Interviewer: The target is a DUF5666 domain-containing protein from Acetobacteraceae: MNRRDNLALLPILAGLAATPAMAQRRGPHGGLLAGSAGHEVELVAETTNVRIYLIDHGRVAAPRAGDTARLAIQEGQANRTVNLAASGDAFVAALDTPIVAGARVVVSGRMPDGHTVQGRFVMP

The starting binder is a nanobody: QVQLVESGGGLVQAGGSLRLSCGASGTSFTILSMGWYRQASGKQRELVASITSEGDTYYADSVKGRFTISRDNAKNTVYLQMNSLKPEDTAVYYCKAGVLRGGPFVSYWGQGTQVTVSS

Here is the predicted structure of the unmutated complex.
């Protein structure tokens, strides 16, 4: 069934979009992939570091030197922001603490051609 | 822990072919992706090809149409068929496996296998 027979239960489609992390798409580096058609971001979040790759029509697009990207992370009631610097084919940053499972993450960055891109994730 | 063992590298003439293999072994792991990276002398390591557990494949532009990645899930093995090899394909090729272990993504790397393409 779907949202309808409850609906009393849920005007909320976002809850369904947060189904198991295994259902989230994976990118070329094995990270989480999200965004609009043709302009996506891949998030690779390890214990002590995080990388964001810009994906242009399925291809890794190196960020412009000097550009930054941003993670907005919501862990329960707590919020934090991580700024990432361009380095080679990715944006990179160290993580003070690992991003916890269930955290909601919004990635914002800029393609080499100047267009902004965003991706929304639920951390597995 | 996941251990990756590469094989199939070597010396080949331009225009030739090689097939790389990478077997993953270990206990209690779920492999989300496997792939091949290469590093030429003096250069940074770059993604060559990858394949996800769902079967999606990705290729670097420089190898598309010449290289094919495939996997055998029963053996936790990934293969890279390299055709129409060029001298610029000369590099150490590394296997990588990305796994999910209780939250953060973890990458495991093989030791590398040398591929040398002579003119």
């Amino acid at each position: 069934m779907n949202r309808r027979d409850n609906l009393a239960l849920l005007p909320i489609l976002a809850g369904l979009a947060a189904t198991p992390a295994m259902a989230q798409r994976r990118g070329p580096h094995g990270g989480l992939l999200a965004g609009s058609a043709g302009h996506e971001v891949e998030l690779v979040a390890e214990t002590t570091n995080v990388r964001i790759y810009l994906i242009d029509h399925g291809r890794v697009a190196a960020p412009r030197a000097g550009d930054t990207a941003r993670l907005a992370i919501q862990e329960g009631q707590a919020n934090r922001t991580v700024n990432l610097a361009a380095s080679g084919d990715a944006f990179v940053a160290a993580l003070d603490t690992p991003i916890v499972a269930g955290a909601r993450v919004v990635v914002s960055g800029r393609m080499p051609d100047g267009h902004t891109v965003q991706g929304r994730f639920v951390m597995p | 822990q996941v251990q990756l063992v590469e094989s199939g590298g070597g010396l080949v003439q331009a225009g030739g072919s090689l097939r790389l293999s990478c077997g993953a072994s270990g206990t209690s792991f779920t492999i989300l992706s496997m792939g091949w990276y290469r590093q030429a002398s003096g250069k940074q390591r770059e993604l060559v090809a990858s394949i996800t557990s769902e079967g999606d494949t990705y290729y670097a532009d420089s190898v598309k149409g010449r290289f094919t990645i495939s996997r055998d899930n029963a053996k936790n093995t990934v293969y890279l068929q390299m055709n129409s090899l060029k001298p610029e394909d000369t590099a150490v090729y590394y296997c990588k496996a990305g796994v999910l272990r209780g939250g953060p993504f973890v990458s495991y790397w093989g030791q590398g296998t040398q591929v040398t393409v002579s003119s």

Where do they meet?

Designer: Mainly along the target's R26 to G30 stretch and V44 to T47, with R59 to one side. Numbering is sequential along each chain, not by an antibody scheme. All structures and binding effects here are computed from models rather than measured.

Interviewer: The binder's L32, in CDR1, packs against target R26. Does L32->W gain or lose predicted affinity?

Designer: It loses a great deal, and no reliable binding pose emerges. The indole may be too bulky beside that arginine. The starting sequence remains the working design.

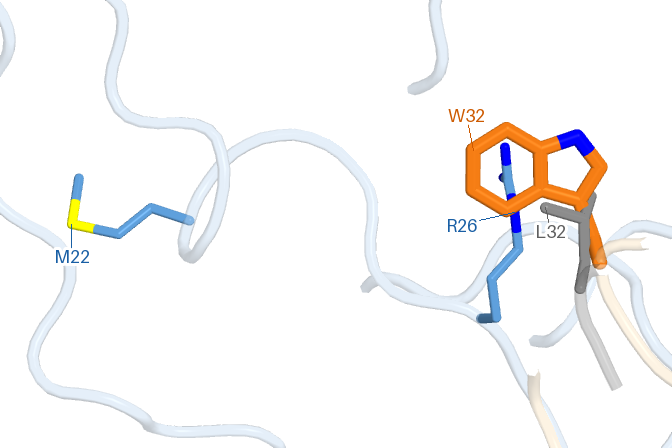
L32->W near target M22 and R26, with the old side chain gray, the new one orange and target residues blue. Each close-up shows one of several predicted models, with close polar atoms joined by dashes; the text follows the consensus of the predictions, so the two can differ.

Interviewer: G103, in the binder's CDR3, makes no lasting target contact. Is G103->Y expected to increase affinity?

Designer: No, a decrease is expected, and the mutant's placement is uncertain. Lost contacts don't explain it; perhaps the loop needs glycine's flexibility.

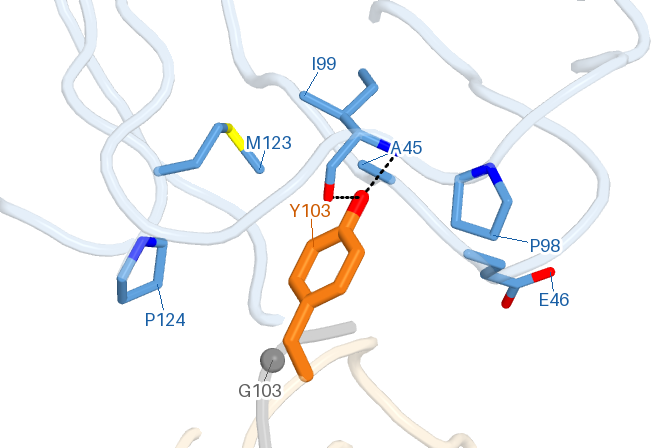
G103->Y with target A45, E46, P98, I99, M123 and P124.

Interviewer: Nearby, the binder's F105 rests on target G30 and V44 and forms a backbone hydrogen bond with A45. Does F105->R improve or worsen binding?

Designer: It worsens predicted binding, with no convincing pose. A charged side chain probably suits that small nonpolar patch poorly.

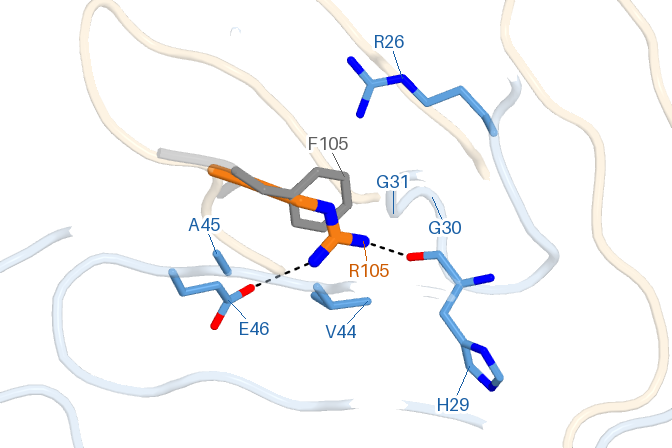
F105->R with target residues including G30, V44 and A45.

Interviewer: Y58->D/F105->W changes that phenylalanine along with a CDR2 tyrosine, which lies against target G27 and P28 and hydrogen-bonds to the R26 backbone. Is it likely to hurt?

Designer: Yes, badly, and the model cannot settle on a complex. Aspartate gives up the ring's packing surface and tryptophan may crowd the strands, but either could be responsible.

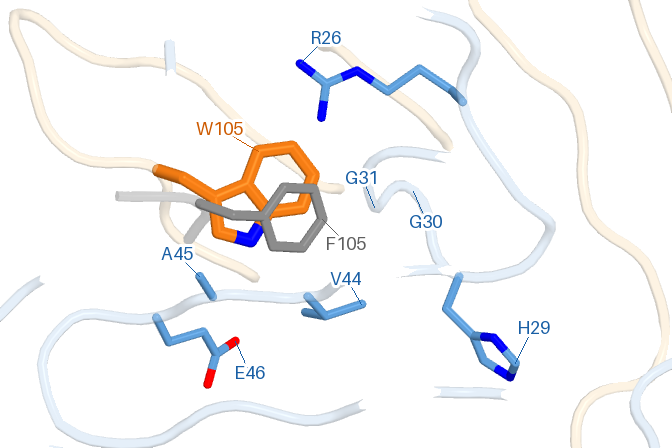
F105->W, laid onto the earlier design's pose, with target residues including G30, V44 and A45.

Interviewer: The binder's S33, in CDR1, only grazes target H29 and G30, while G103 has no steady partner. Is S33->K/G103->R worth pursuing?

Designer: No, it is predicted to bind much worse, without a dependable pose. Added positive charge near target R26 could contribute, as could losing the glycine.

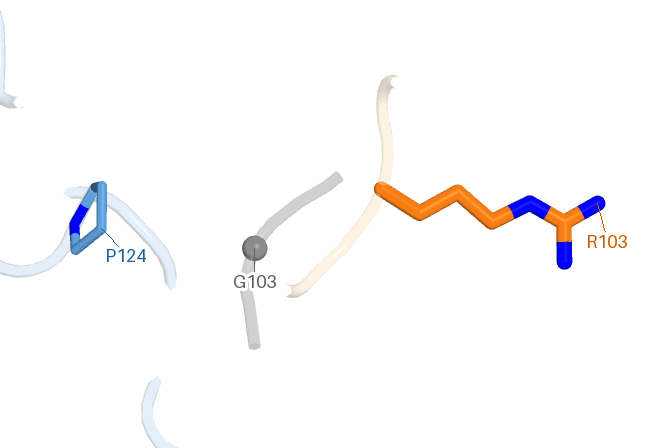
G103->R, laid onto the earlier design's pose, with target P124.

Interviewer: L32->K/F105->L replaces the binder's leucine against target R26 and its phenylalanine on G30 and V44. Does affinity rise or fall?

Designer: It rises in the prediction, so this becomes the working design. K32 packs against R26 and G30 despite the like charge of R26. L105 keeps the G30 contact, though the V44 contact and A45 hydrogen bond go, as does Y58's bond to R26. Those contacts don't explain the gain. Slimmer side chains may fit better, but neither replacement can be credited alone.

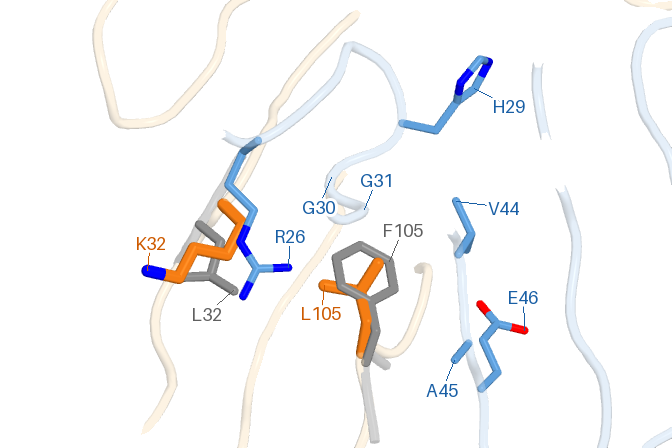
L32->K/F105->L with target residues including R26, G30, V44 and A45.

Interviewer: In the binder's CDR3, G102 has no regular contact and P104 touches target E46. Should G102->R/P104->V raise affinity?

Designer: No, it is expected to fall. R102 finds no steady partner, while V104 packs on E46 and T47, and the hydrogen bonds from Y58 to R26 and L105 to A45 return. The contacts look richer, so the cost may lie in the loop's shape.

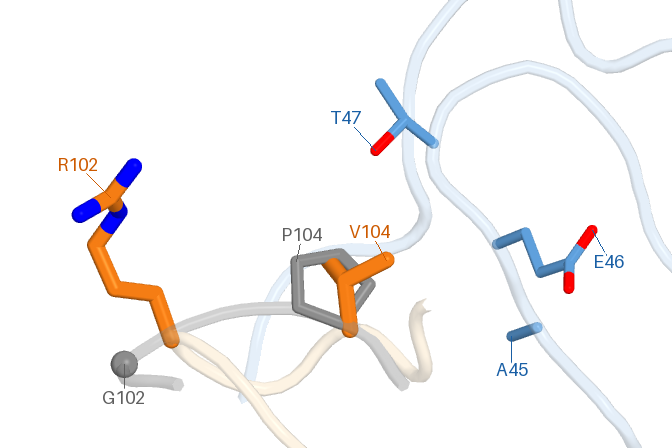
G102->R/P104->V with target A45, E46 and T47.

Interviewer: In the working design, Y58 lies against target G27, P28 and G58, and P104 against E46. How does Y58->K/P104->G affect binding?

Designer: It is predicted to weaken it sharply, and no clear pose remains. Lysine lacks a flat face for the target's proline, and glycine may loosen CDR3.

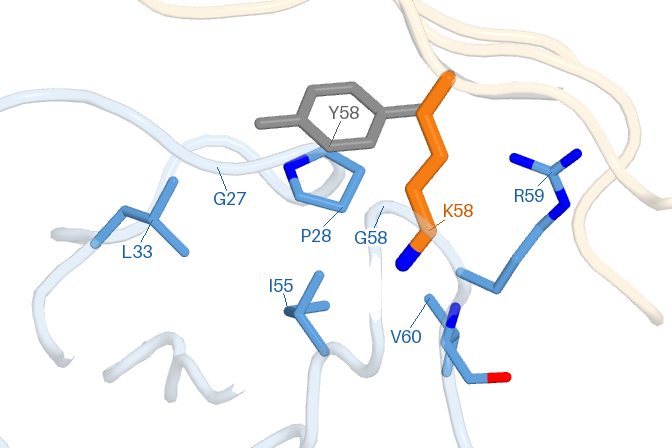
Y58->K, laid onto the earlier design's pose, with target residues including G27, P28, G58 and R59.

Interviewer: The binder's S33 now hydrogen-bonds to the backbone of target G30, and L105 packs on that same glycine. Would S33->T/L105->Y harm the interaction?

Designer: Yes, the computed loss is large, with no trustworthy placement. Both replacements add bulk near G30, which may disturb a close fit.

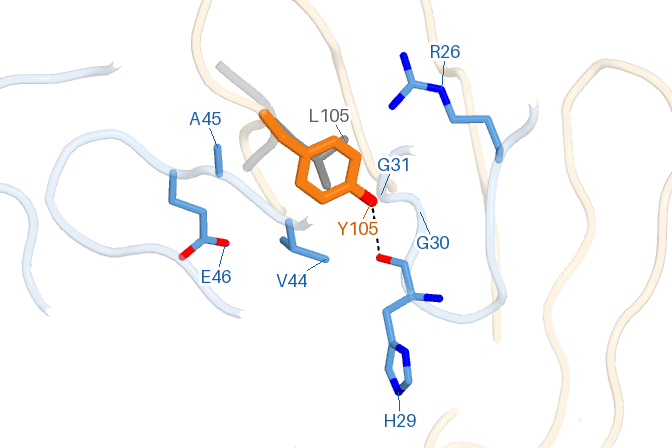
L105->Y with target residues including G30, V44 and A45.

Interviewer: S33->T/Y58->A alters the serine bonded to target G30 and the tyrosine covering G27, P28 and G58. Is that mutant worth pursuing?

Designer: No, predicted binding is far weaker and the pose is unresolved. Alanine removes the whole ring, a plausible cause, though threonine is common to this mutant and the previous one.

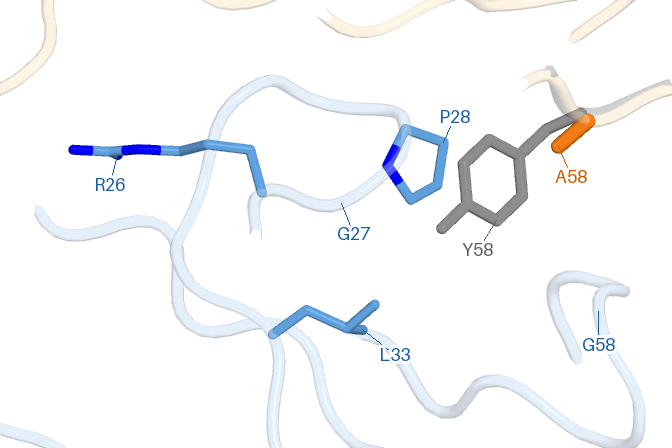
Y58->A, laid onto the earlier design's pose, with target R26, G27, P28, L33 and G58.

Interviewer: S33->D/L105->W changes the binder's hydrogen bond partner and packing partner for target G30. Is affinity gained or lost?

Designer: Lost, heavily, in the model, which finds no stable arrangement. Burying aspartate against backbone can be costly, and tryptophan may again be too large.

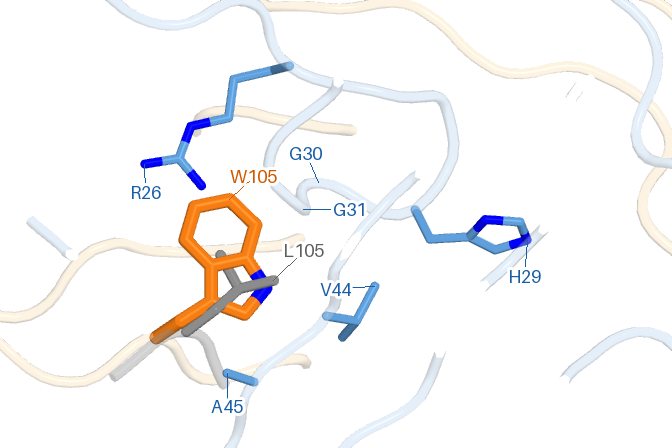
L105->W, laid onto the earlier design's pose, with target residues including G30, V44 and A45.

Interviewer: In the binder's CDR2, S50 packs on target P28 and hydrogen-bonds to its backbone, while S53 just brushes R26. Is an increase expected from S50->K/S53->R?

Designer: No, a steep decrease is expected, with no credible pose. Lysine probably cannot fit where serine does, and the new arginine may repel R26.

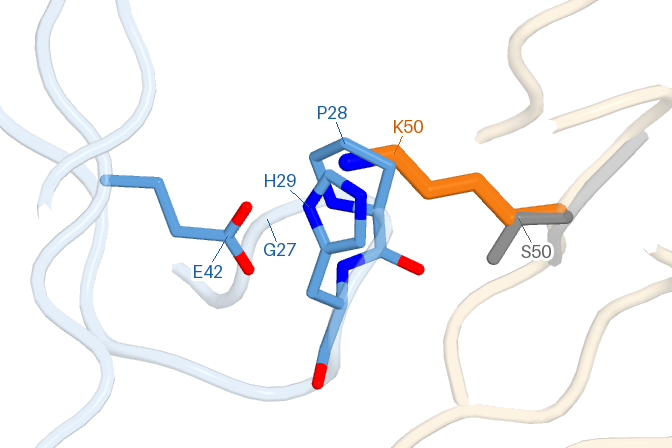
S50->K, laid onto the earlier design's pose, with target G27, P28, H29 and E42.

Interviewer: S33->I/P104->V replaces the binder's serine bonded to target G30 and its proline against E46. Does it improve or worsen binding?

Designer: It improves predicted binding, and both replacements join the working design. I33 packs on H29 and G30, and V104 on A45 and E46. The binder's L47 gains contact with P28 and H29, and L100 with P124. K32 leaves G30 and eases away from the charge of R26, and S50 stops packing on P28.

Isoleucine is bigger than threonine, so bulk alone cannot explain the earlier losses involving position 33; a fully nonpolar side chain may suit it. Valine also appeared in a weaker mutant, so its own contribution is unclear.

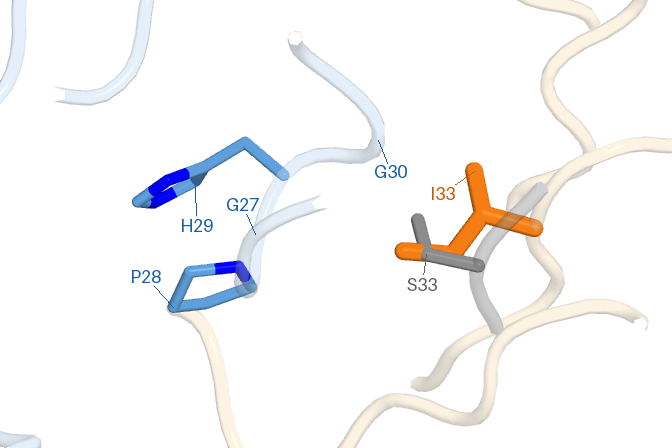
S33->I with target G27, P28, H29 and G30.

Interviewer: The binder's L100, in CDR3, now touches target P124. Is L100->Q likely to hurt?

Designer: No, it is predicted to help greatly, and it enters the working design. Q100 keeps the P124 contact and adds a hydrogen bond to target R26. As the only change, it earns the credit, probably because its methylenes still pack while its amide can accept a bond from arginine.

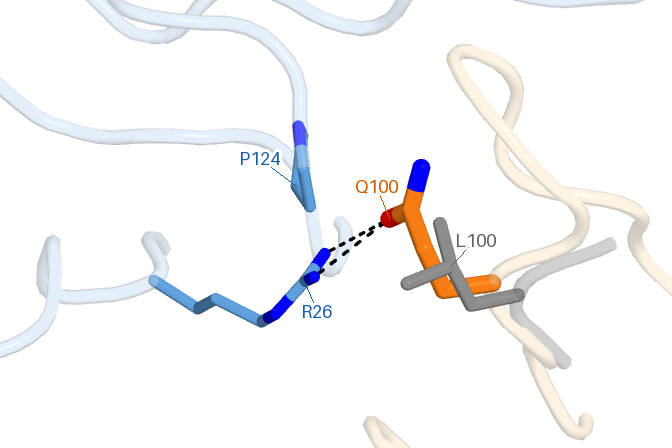
L100->Q with target R26 and P124.

Interviewer: Y58->T/Q100->N shortens that glutamine between target R26 and P124, plus the tyrosine that covers G27 and P28 and once more bonds to the R26 backbone. Is it worth pursuing?

Designer: No, it is modelled to bind far worse. T58 touches only P28, N100 keeps the R26 hydrogen bond but loses P124, and the binder's T52 comes off R26. Both new side chains seem too short, though their effects cannot be separated.

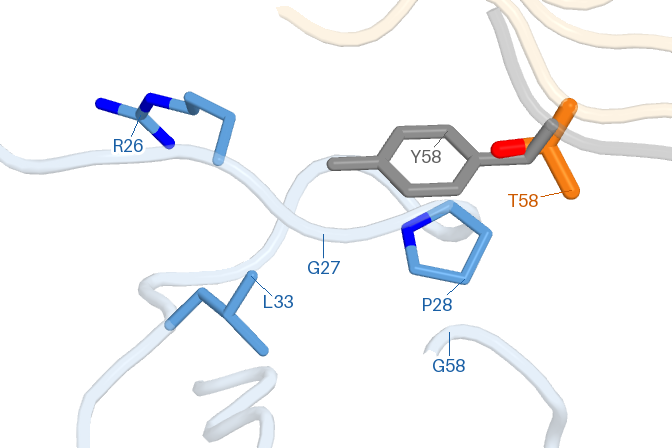
Y58->T with target R26, G27, P28, L33 and G58.

Interviewer: Which design comes out best overall?

Designer: The one carrying L32->K/S33->I/L100->Q/P104->V/F105->L, with a confidently modelled interface and far better predicted binding than the start: QVQLVESGGGLVQAGGSLRLSCGASGTSFTIKIMGWYRQASGKQRELVASITSEGDTYYADSVKGRFTISRDNAKNTVYLQMNSLKPEDTAVYYCKAGVQRGGVLVSYWGQGTQVTVSS

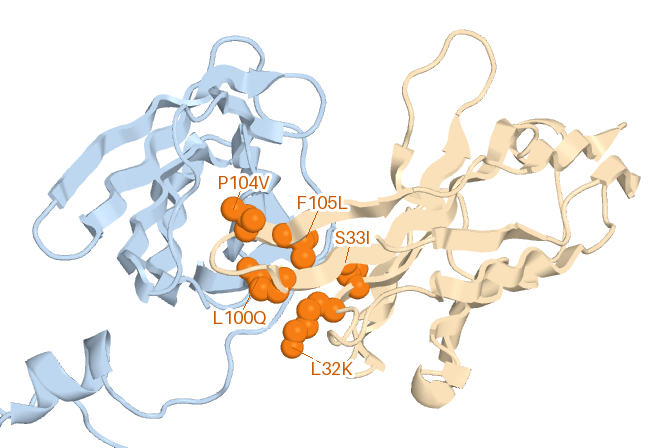
The final complex, with the target pale blue, the binder pale orange and side chains that differ from the start as orange spheres.

Interviewer: So what does this target want from a binder?

Designer: The predictions favor close cover of its R26 to G30 stretch. The clearest lesson is glutamine at binder position 100, polar enough to bond with R26 and long enough to reach P124. They also favor tyrosine at 58 over G27 and P28, a small serine at 50 bonding to the P28 backbone, and nonpolar isoleucine at 33 against H29 and G30. Medium aliphatic residues at 104 and 105 fit along G30, A45 and E46, and lysine at 32 is accommodated beside R26. Evidence for all but the glutamine comes from paired replacements.

The binder's Y37, L47, T52 and K96 support that same stretch, and D61 forms a salt bridge with target R59, though none was varied. The predictions argue against tryptophan at 32, arginine at 105 and tyrosine at 103. Less certainly, they discourage replacing Y58, giving up the CDR3 glycines, putting tyrosine or tryptophan at 105, and adding charge at 33, 50 or 53.